Designing a minibinder for ribosomal protein uL10

The target is large ribosomal subunit protein uL10 from Parvibaculum lavamentivorans: MDRAEKSELVTHLNGVFANAGVVVVAHYSGLTVNQMSDLRSRMAKAGASFKVTKNRLAKLALDGTPMTEIGDLFAGPTAIAYSQDPVAAPKVAIEFAKENQKLVILGGAMGQTVLDAKAVKQLADLPSLDELRAKIVGMIQTPATRIAGVLQAPGGQLARVLNAYATKSEAA

The starting binder has 69 residues in three helices: DELPQTLLGLIILFAHEFNRTSSPRERRRLLEAAEKTFRMLVENAEDPDMIEFGRRVVRNMRRRFERSQ

The two are predicted to dock like this:
Amino acid sequence: MDRAEKSELVTHLNGVFANAGVVVVAHYSGLTVNQMSDLRSRMAKAGASFKVTKNRLAKLALDGTPMTEIGDLFAGPTAIAYSQDPVAAPKVAIEFAKENQKLVILGGAMGQTVLDAKAVKQLADLPSLDELRAKIVGMIQTPATRIAGVLQAPGGQLARVLNAYATKSEAA
Amino acid sequence: DELPQTLLGLIILFAHEFNRTSSPRERRRLLEAAEKTFRMLVENAEDPDMIEFGRRVVRNMRRRFERSQ
């Protein structure tokens, strides 16, 4: 990799660390070409991306971003999974790791929030942000403008609707 | 089951939007929403790791909000 290619990669990774909703760091050693291709395809279908990283370049790219504290995760044969939705990349990565033990989740970041492997698993179990937004819209039956207002005025109607929905789900 | 996951998901949504806005007014609203949602999470969740994750997210939001005052 020449100097120009290294610079382009650092610039790309810096953009990822600055703007992604979540970054998951994993070891990928031992995955076959077909397994890597499958992982990349699943990531793309979920609106996420998967990229093998060079540790020194990833550490350089963290400078000036909210995710600077995860530098120590970049040791050994690392890759990142990332997405704008904080749930998408974690969900695909955790599901793939269950099927392919060679993918080992190390941790990551959600903005300035550092994630250990346990937190990545917690994120993977959540509805995606789009699914969550859809659940809220379906429960409230309201235009997008009113949804924004309810989200901006917490503790009001949204909390009561969520409690009512949960009580209904438990009864079923 | 479904309620605790939805509540944690809302905390994550509020944190995500908190990170994307520069408006102090919007940051305050999102933080207060996250804090209220966390109280509901504590009341409804059985998994202590889920509660601890929600707590860390909300505490991080509070610290960053106070520093930006």

The site combines nonpolar side chains (P86, M110, L123, L126, L129, L132) with polar and charged ones (Q112, T113, K118, R133). The binder initially meets it mainly through helices 1 and 3. Throughout, residues numbered 84 or higher are the target's, and lower numbers are the binder's. All structures and binding effects described here are model predictions, not laboratory measurements. Each mutant is built from and compared with the reference, the best design so far.

1. L10->V/F14->Y/V57->Y is predicted to weaken binding greatly. In helix 1, L10 packs against L132 and L162, whereas the shorter valine only grazes the target. Position 14 trades L151 for V161, Y57 in helix 3 adds T113 to its M110 contact, and the binder shifts. Poorer packing at position 10 may contribute, but the mutations cannot be separated.

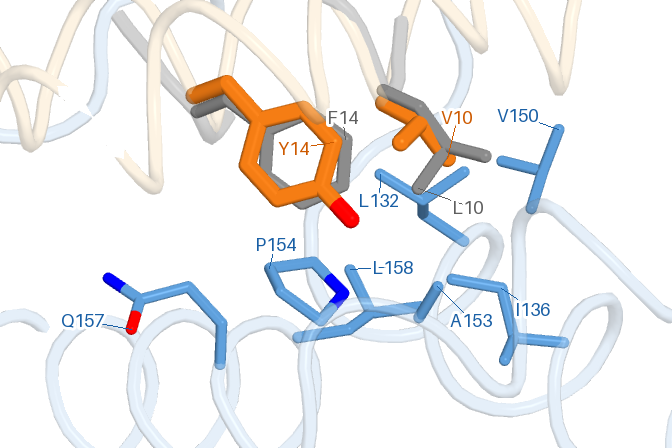
F14->Y and L10->V near target L132, I136 and L158, with old side chains gray, new ones orange and target residues blue. The close-ups each come from a single predicted structure, whose polar contacts are dashed; the description keeps to bonds found in a majority of the models.

2. E17->Q/M50->S/F53->W is far inferior by the score. Neutral glutamine cannot keep E17's salt bridge to R133. The bulkier W53 reaches L126 but leaves L115, and position 50 stays marginal. I12 also loses P86 and L123, so both charge pairing and nonpolar fit may suffer.

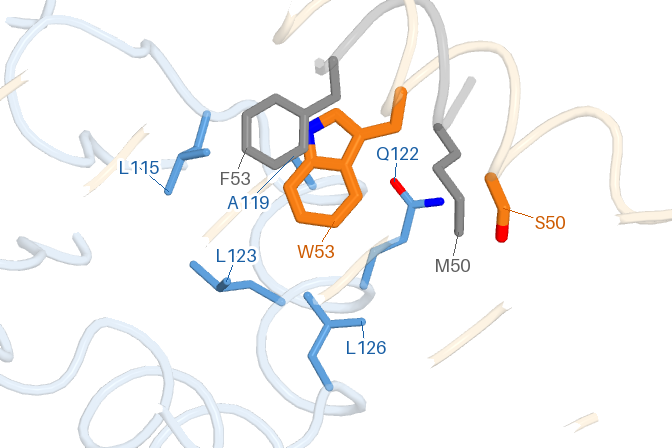
F53->W and M50->S with target L115, A119, Q122, L123 and L126.

3. L10->E/H16->W/R64->G is predicted to strengthen binding. W16 keeps histidine's contacts with P86 and L129, and also packs on Q84 and hydrogen-bonds to its backbone. A large ring with an NH donor plausibly suits this spot. The pose shifts, E10 lies against I136 instead of L132 and L162, and G64 gives up arginine's hydrogen bond to Q112. All three mutations enter the reference.

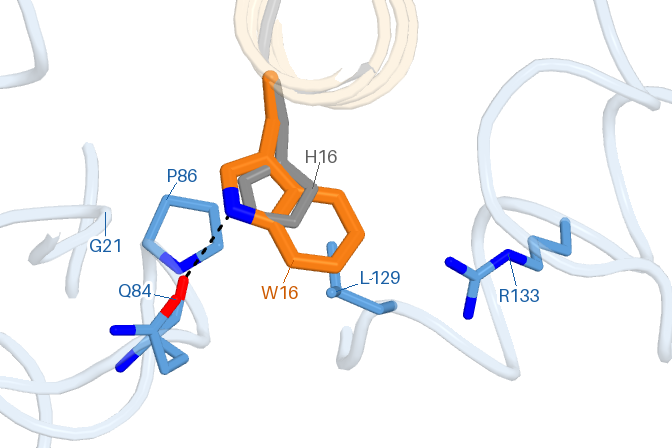
H16->W by target Q84, P86 and L129, with the old binder overlaid on the new pose.

4. F14->G/D49->E is expected to be a much weaker binder. E49 preserves the salt bridge to K118, but glycine removes the ring that now rests on I136. Since glycine also favors helices poorly, position 14 is the likelier cause.

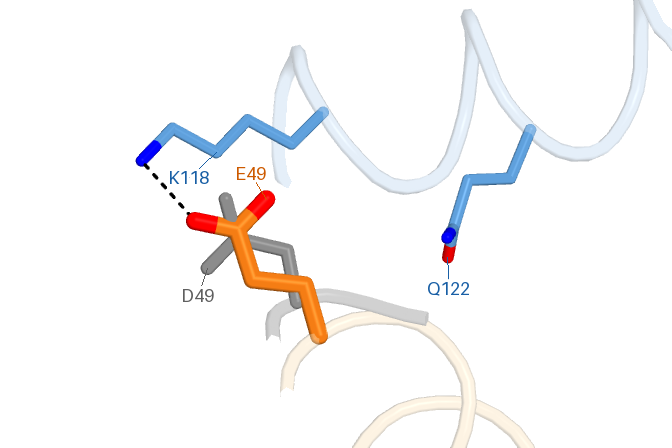
D49->E beside target K118 and Q122.

5. T6->N/E26->M is predicted to destabilize the complex. The hydrogen bond from T6 to K135 fades to a glancing contact. In helix 2, M26 reaches A159 where glutamate had no steady partner, and the binder moves. The new packing apparently does not compensate.

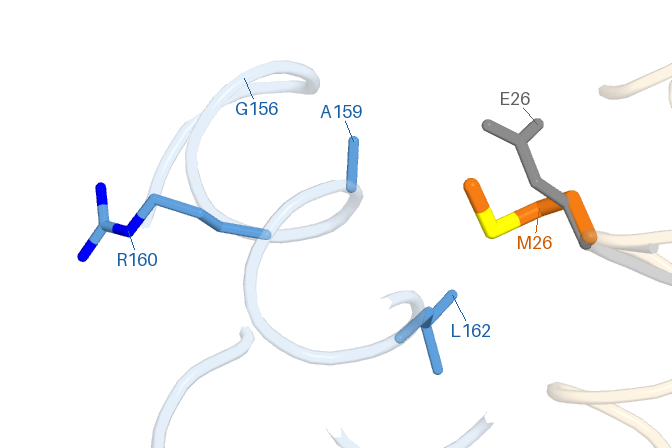
E26->M near target G156, A159 and L162.

6. I12->M/E26->R is predicted to be very damaging. M12 retains isoleucine's partners P86, M110, L123 and L126 and adds V87, while R26 finds no steady contact. The pose changes and F14 leaves I136. Flexible methionine may seat helix 1 less well than branched isoleucine, although the charge reversal could also matter.

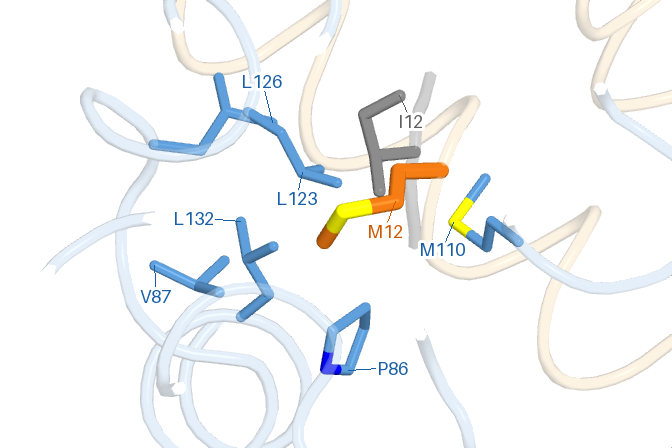
I12->M among target P86, V87, M110, L123 and L126.

7. A15->F/N60->D is superior by the score. Alanine in helix 1 makes no lasting contact, but phenylalanine spans the gap to M110 and Q112. In helix 3, D60 keeps the hydrogen bond to T113 and packs against Q112 and T113. Covering more of this target strand probably helps, and both mutations carry forward.

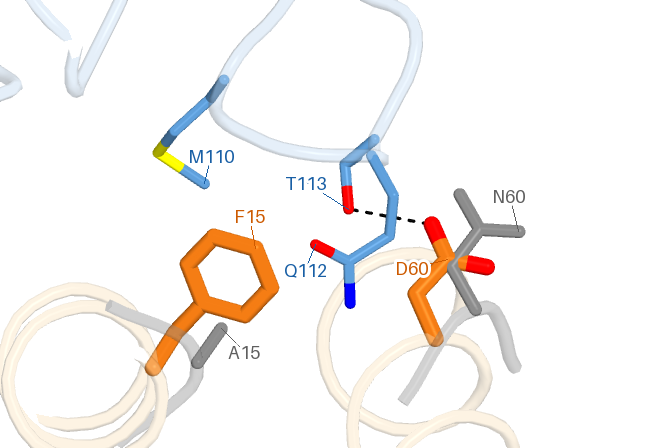
N60->D and A15->F facing target M110, Q112 and T113.

8. G9->V/L13->P is predicted to weaken binding severely, and the model cannot place the binder with confidence. In the reference, G9 skims L126 and L132, and L13 packs on L129, L132 and R133. Proline likely disrupts helix 1 and valine may crowd the target, but no reliable contacts are available to check this.

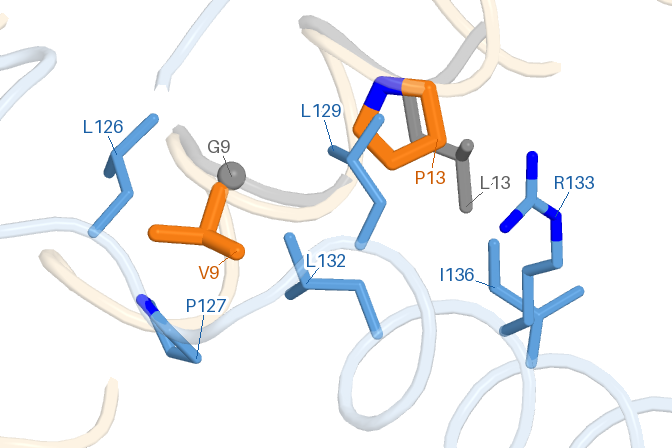
L13->P and G9->V near target L126, L129, L132 and R133, with the mutant overlaid on the reference pose.

9. W16->I/D60->H is expected to be a far weaker binder. Isoleucine still touches P86 and L129, but its side chain cannot donate a hydrogen bond to Q84. H60 loses the hydrogen bond to T113, and packing by I12 and V57 thins. Removing two polar anchors is a plausible explanation.

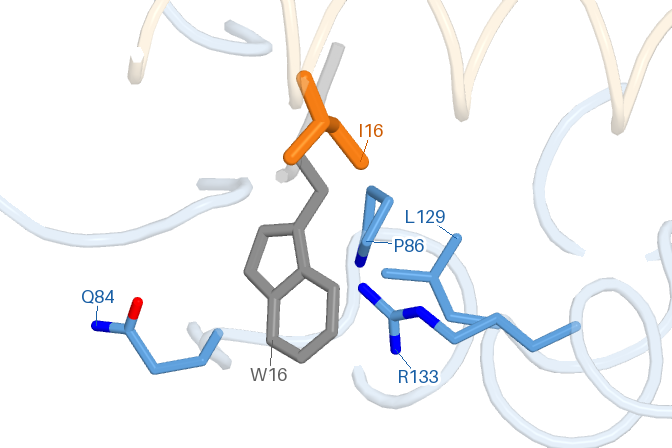
W16->I with target Q84, P86, L129 and R133.

10. For L8->Y/E10->D/L13->G, the model predicts a strongly destabilized complex. Y8 adds Q122 to its L126 contact, and D10 exchanges packing on I136 for a salt bridge to K135. Glycine, however, abandons L13's contacts with L129, L132 and R133. The binder shifts and W16 loses its hydrogen bond, suggesting that a new charge pair cannot replace central packing.

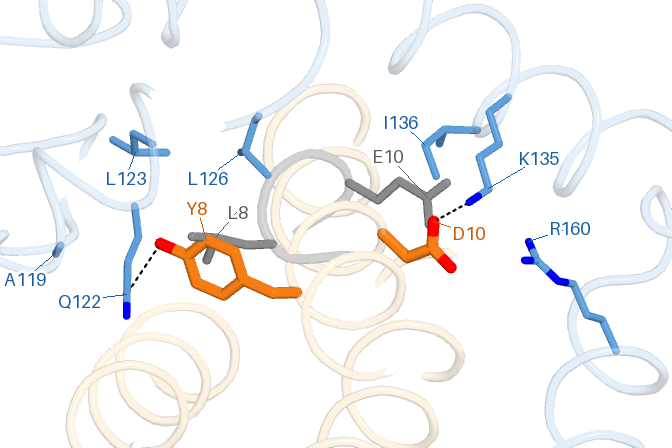
E10->D and L8->Y near target Q122, L126, K135 and I136.

11. F15->I/M50->L/F53->V is much inferior by the score. I15 only brushes M110. F53 covers M110, L115, A119, Q122 and L123, of which valine keeps just A119 and Q122. Position 50 remains peripheral, while the pose moves and the E17 salt bridge breaks. These smaller, branched side chains probably lack the reach of the rings.

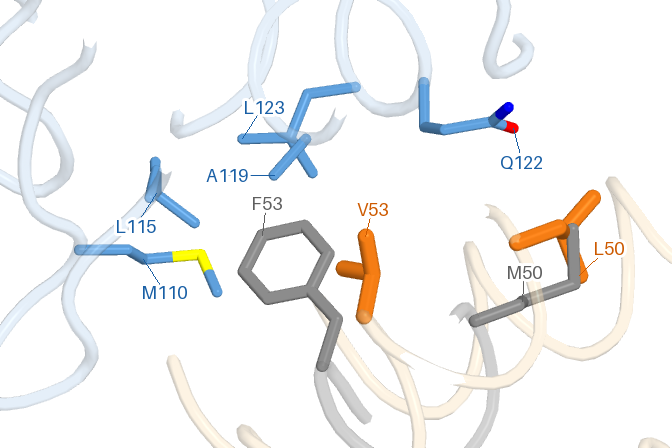
F53->V and M50->L by target M110, L115, A119, Q122 and L123.

12. G9->A/E17->P/R56->L is predicted to be highly damaging. A9 gains packing on L132, and L56 drops arginine's faint contacts. P17 touches A159 but forfeits the R133 salt bridge and probably distorts helix 1. In the altered pose, L13 parts from L129 and R133.

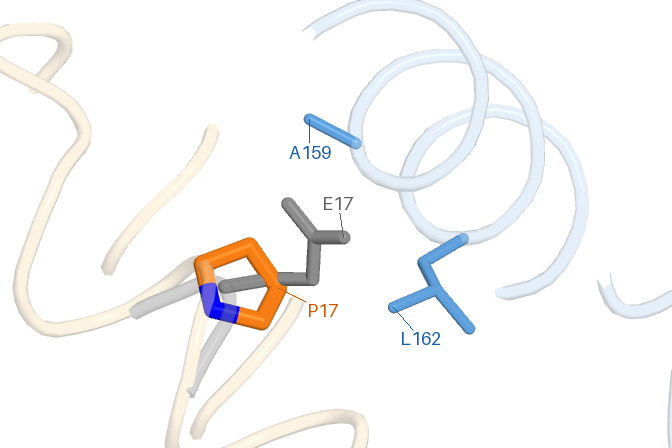
E17->P near target A159 and L162, with the old binder overlaid on the new pose.

13. E17->D/R29->L is predicted to stabilize the complex. The shorter aspartate keeps the R133 salt bridge and adds packing on G155. In helix 2, L29 rests on N163, where arginine had no steady contact. L13 gains L158 and W16 gains D85, suggesting a closer fit, even though R20 now lies near the similarly charged R133. This mutant becomes the reference.

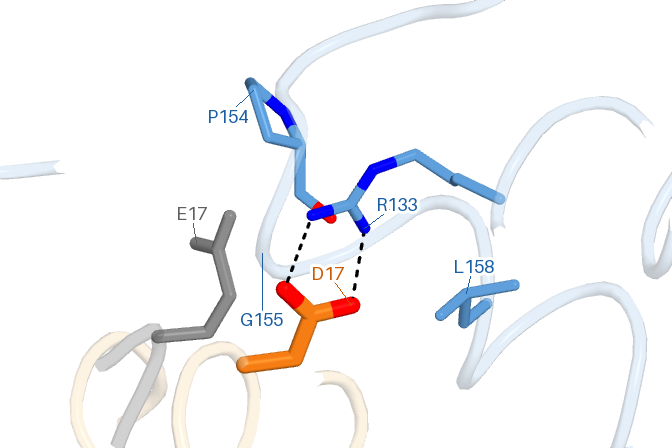
E17->D beside target R133, P154, G155 and L158.

14. Q5->I/I12->F/L13->V is expected to be a much weaker binder. I5 firms up a light contact with P127, but F12 loses P86, and V13 touches L129 in place of L132, R133 and L158. The binder shifts. Positions 12 and 13 seem to need a particular shape as well as nonpolar character.

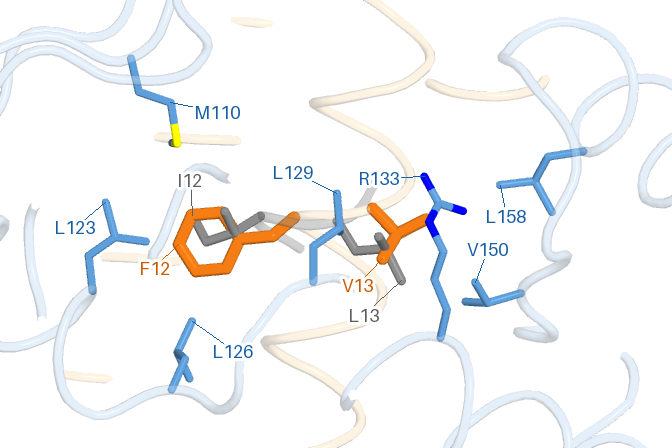
I12->F and L13->V among target M110, L123, L126, L129 and L158.

15. R20->N/D60->N is inferior by the score. N20 relieves the like-charge pairing with R133 but gives up packing on P154, and L13 loses L158. N60 still hydrogen-bonds to T113 and adds a backbone hydrogen bond with Q112. The lost packing or the lost negative charge at position 60 could be responsible.

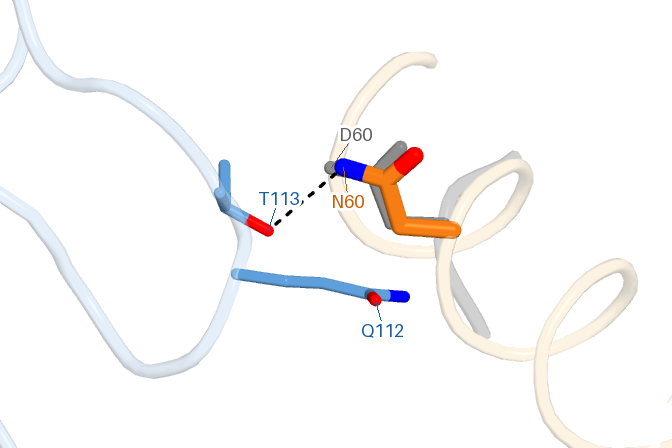
D60->N next to target Q112 and T113.

16. L13->M/D60->N is predicted to weaken binding sharply. M13 keeps leucine's partners and adds L129 and I136, N60 retains the T113 hydrogen bond, and W16 loses D85. These contacts do not explain so large a drop. The milder decline of mutant 15, which shares D60->N, hints that methionine fits poorly.

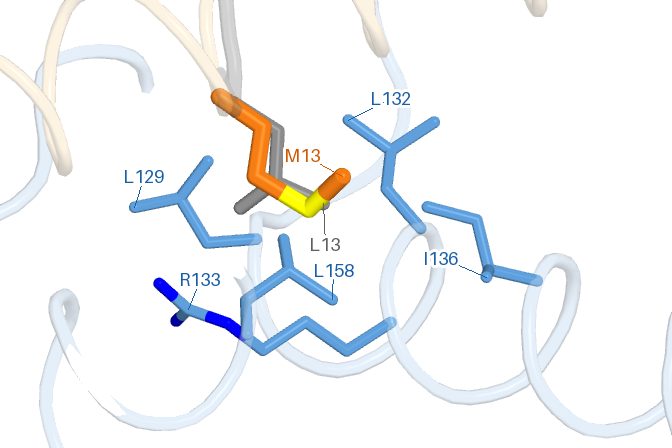
L13->M among target L129, L132, R133, I136 and L158.

The best design overall is mutant 13, which carries L10->E/A15->F/H16->W/E17->D/R29->L/N60->D/R64->G. It is expected to be a far stronger binder than the start, and its interface is modelled with confidence: DELPQTLLGEIILFFWDFNRTSSPRERRLLLEAAEKTFRMLVENAEDPDMIEFGRRVVRDMRRGFERSQ

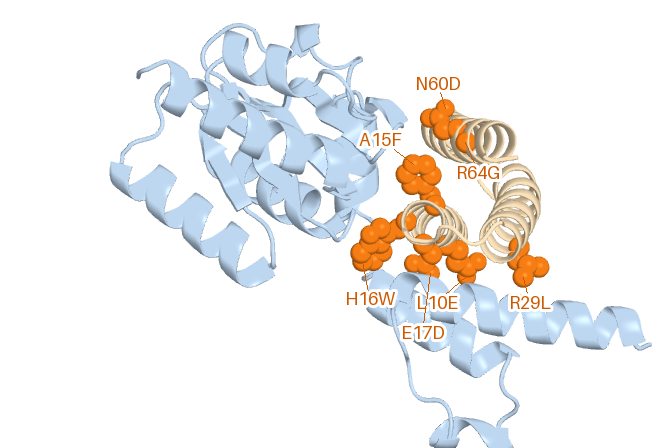
The final complex, with the target pale blue, the binder pale orange and side chains that differ from the start as orange spheres.

Because the mutations come in groups, preferences at single positions are inferences. The predictions favor a nonpolar core on helix 1, with isoleucine at 12 against P86, M110, L123 and L126, and leucine at 13 against L132, R133 and L158. Around it they favor aromatic rings: F14 on I136 and L158, F15 on M110 and Q112, W16 bonded to the Q84 backbone, and F53 over L115, A119 and L123.

The favored polar anchors are acidic, with D17 paired to R133, D49 to K118 and D60 to T113. Helix 2 adds packing along A159, L162 and N163, including leucine at 29. The predictions argue against putting proline or glycine at the contact positions of helix 1, shrinking the aromatic rings, reshaping positions 12 and 13, or removing the negative charge at 17.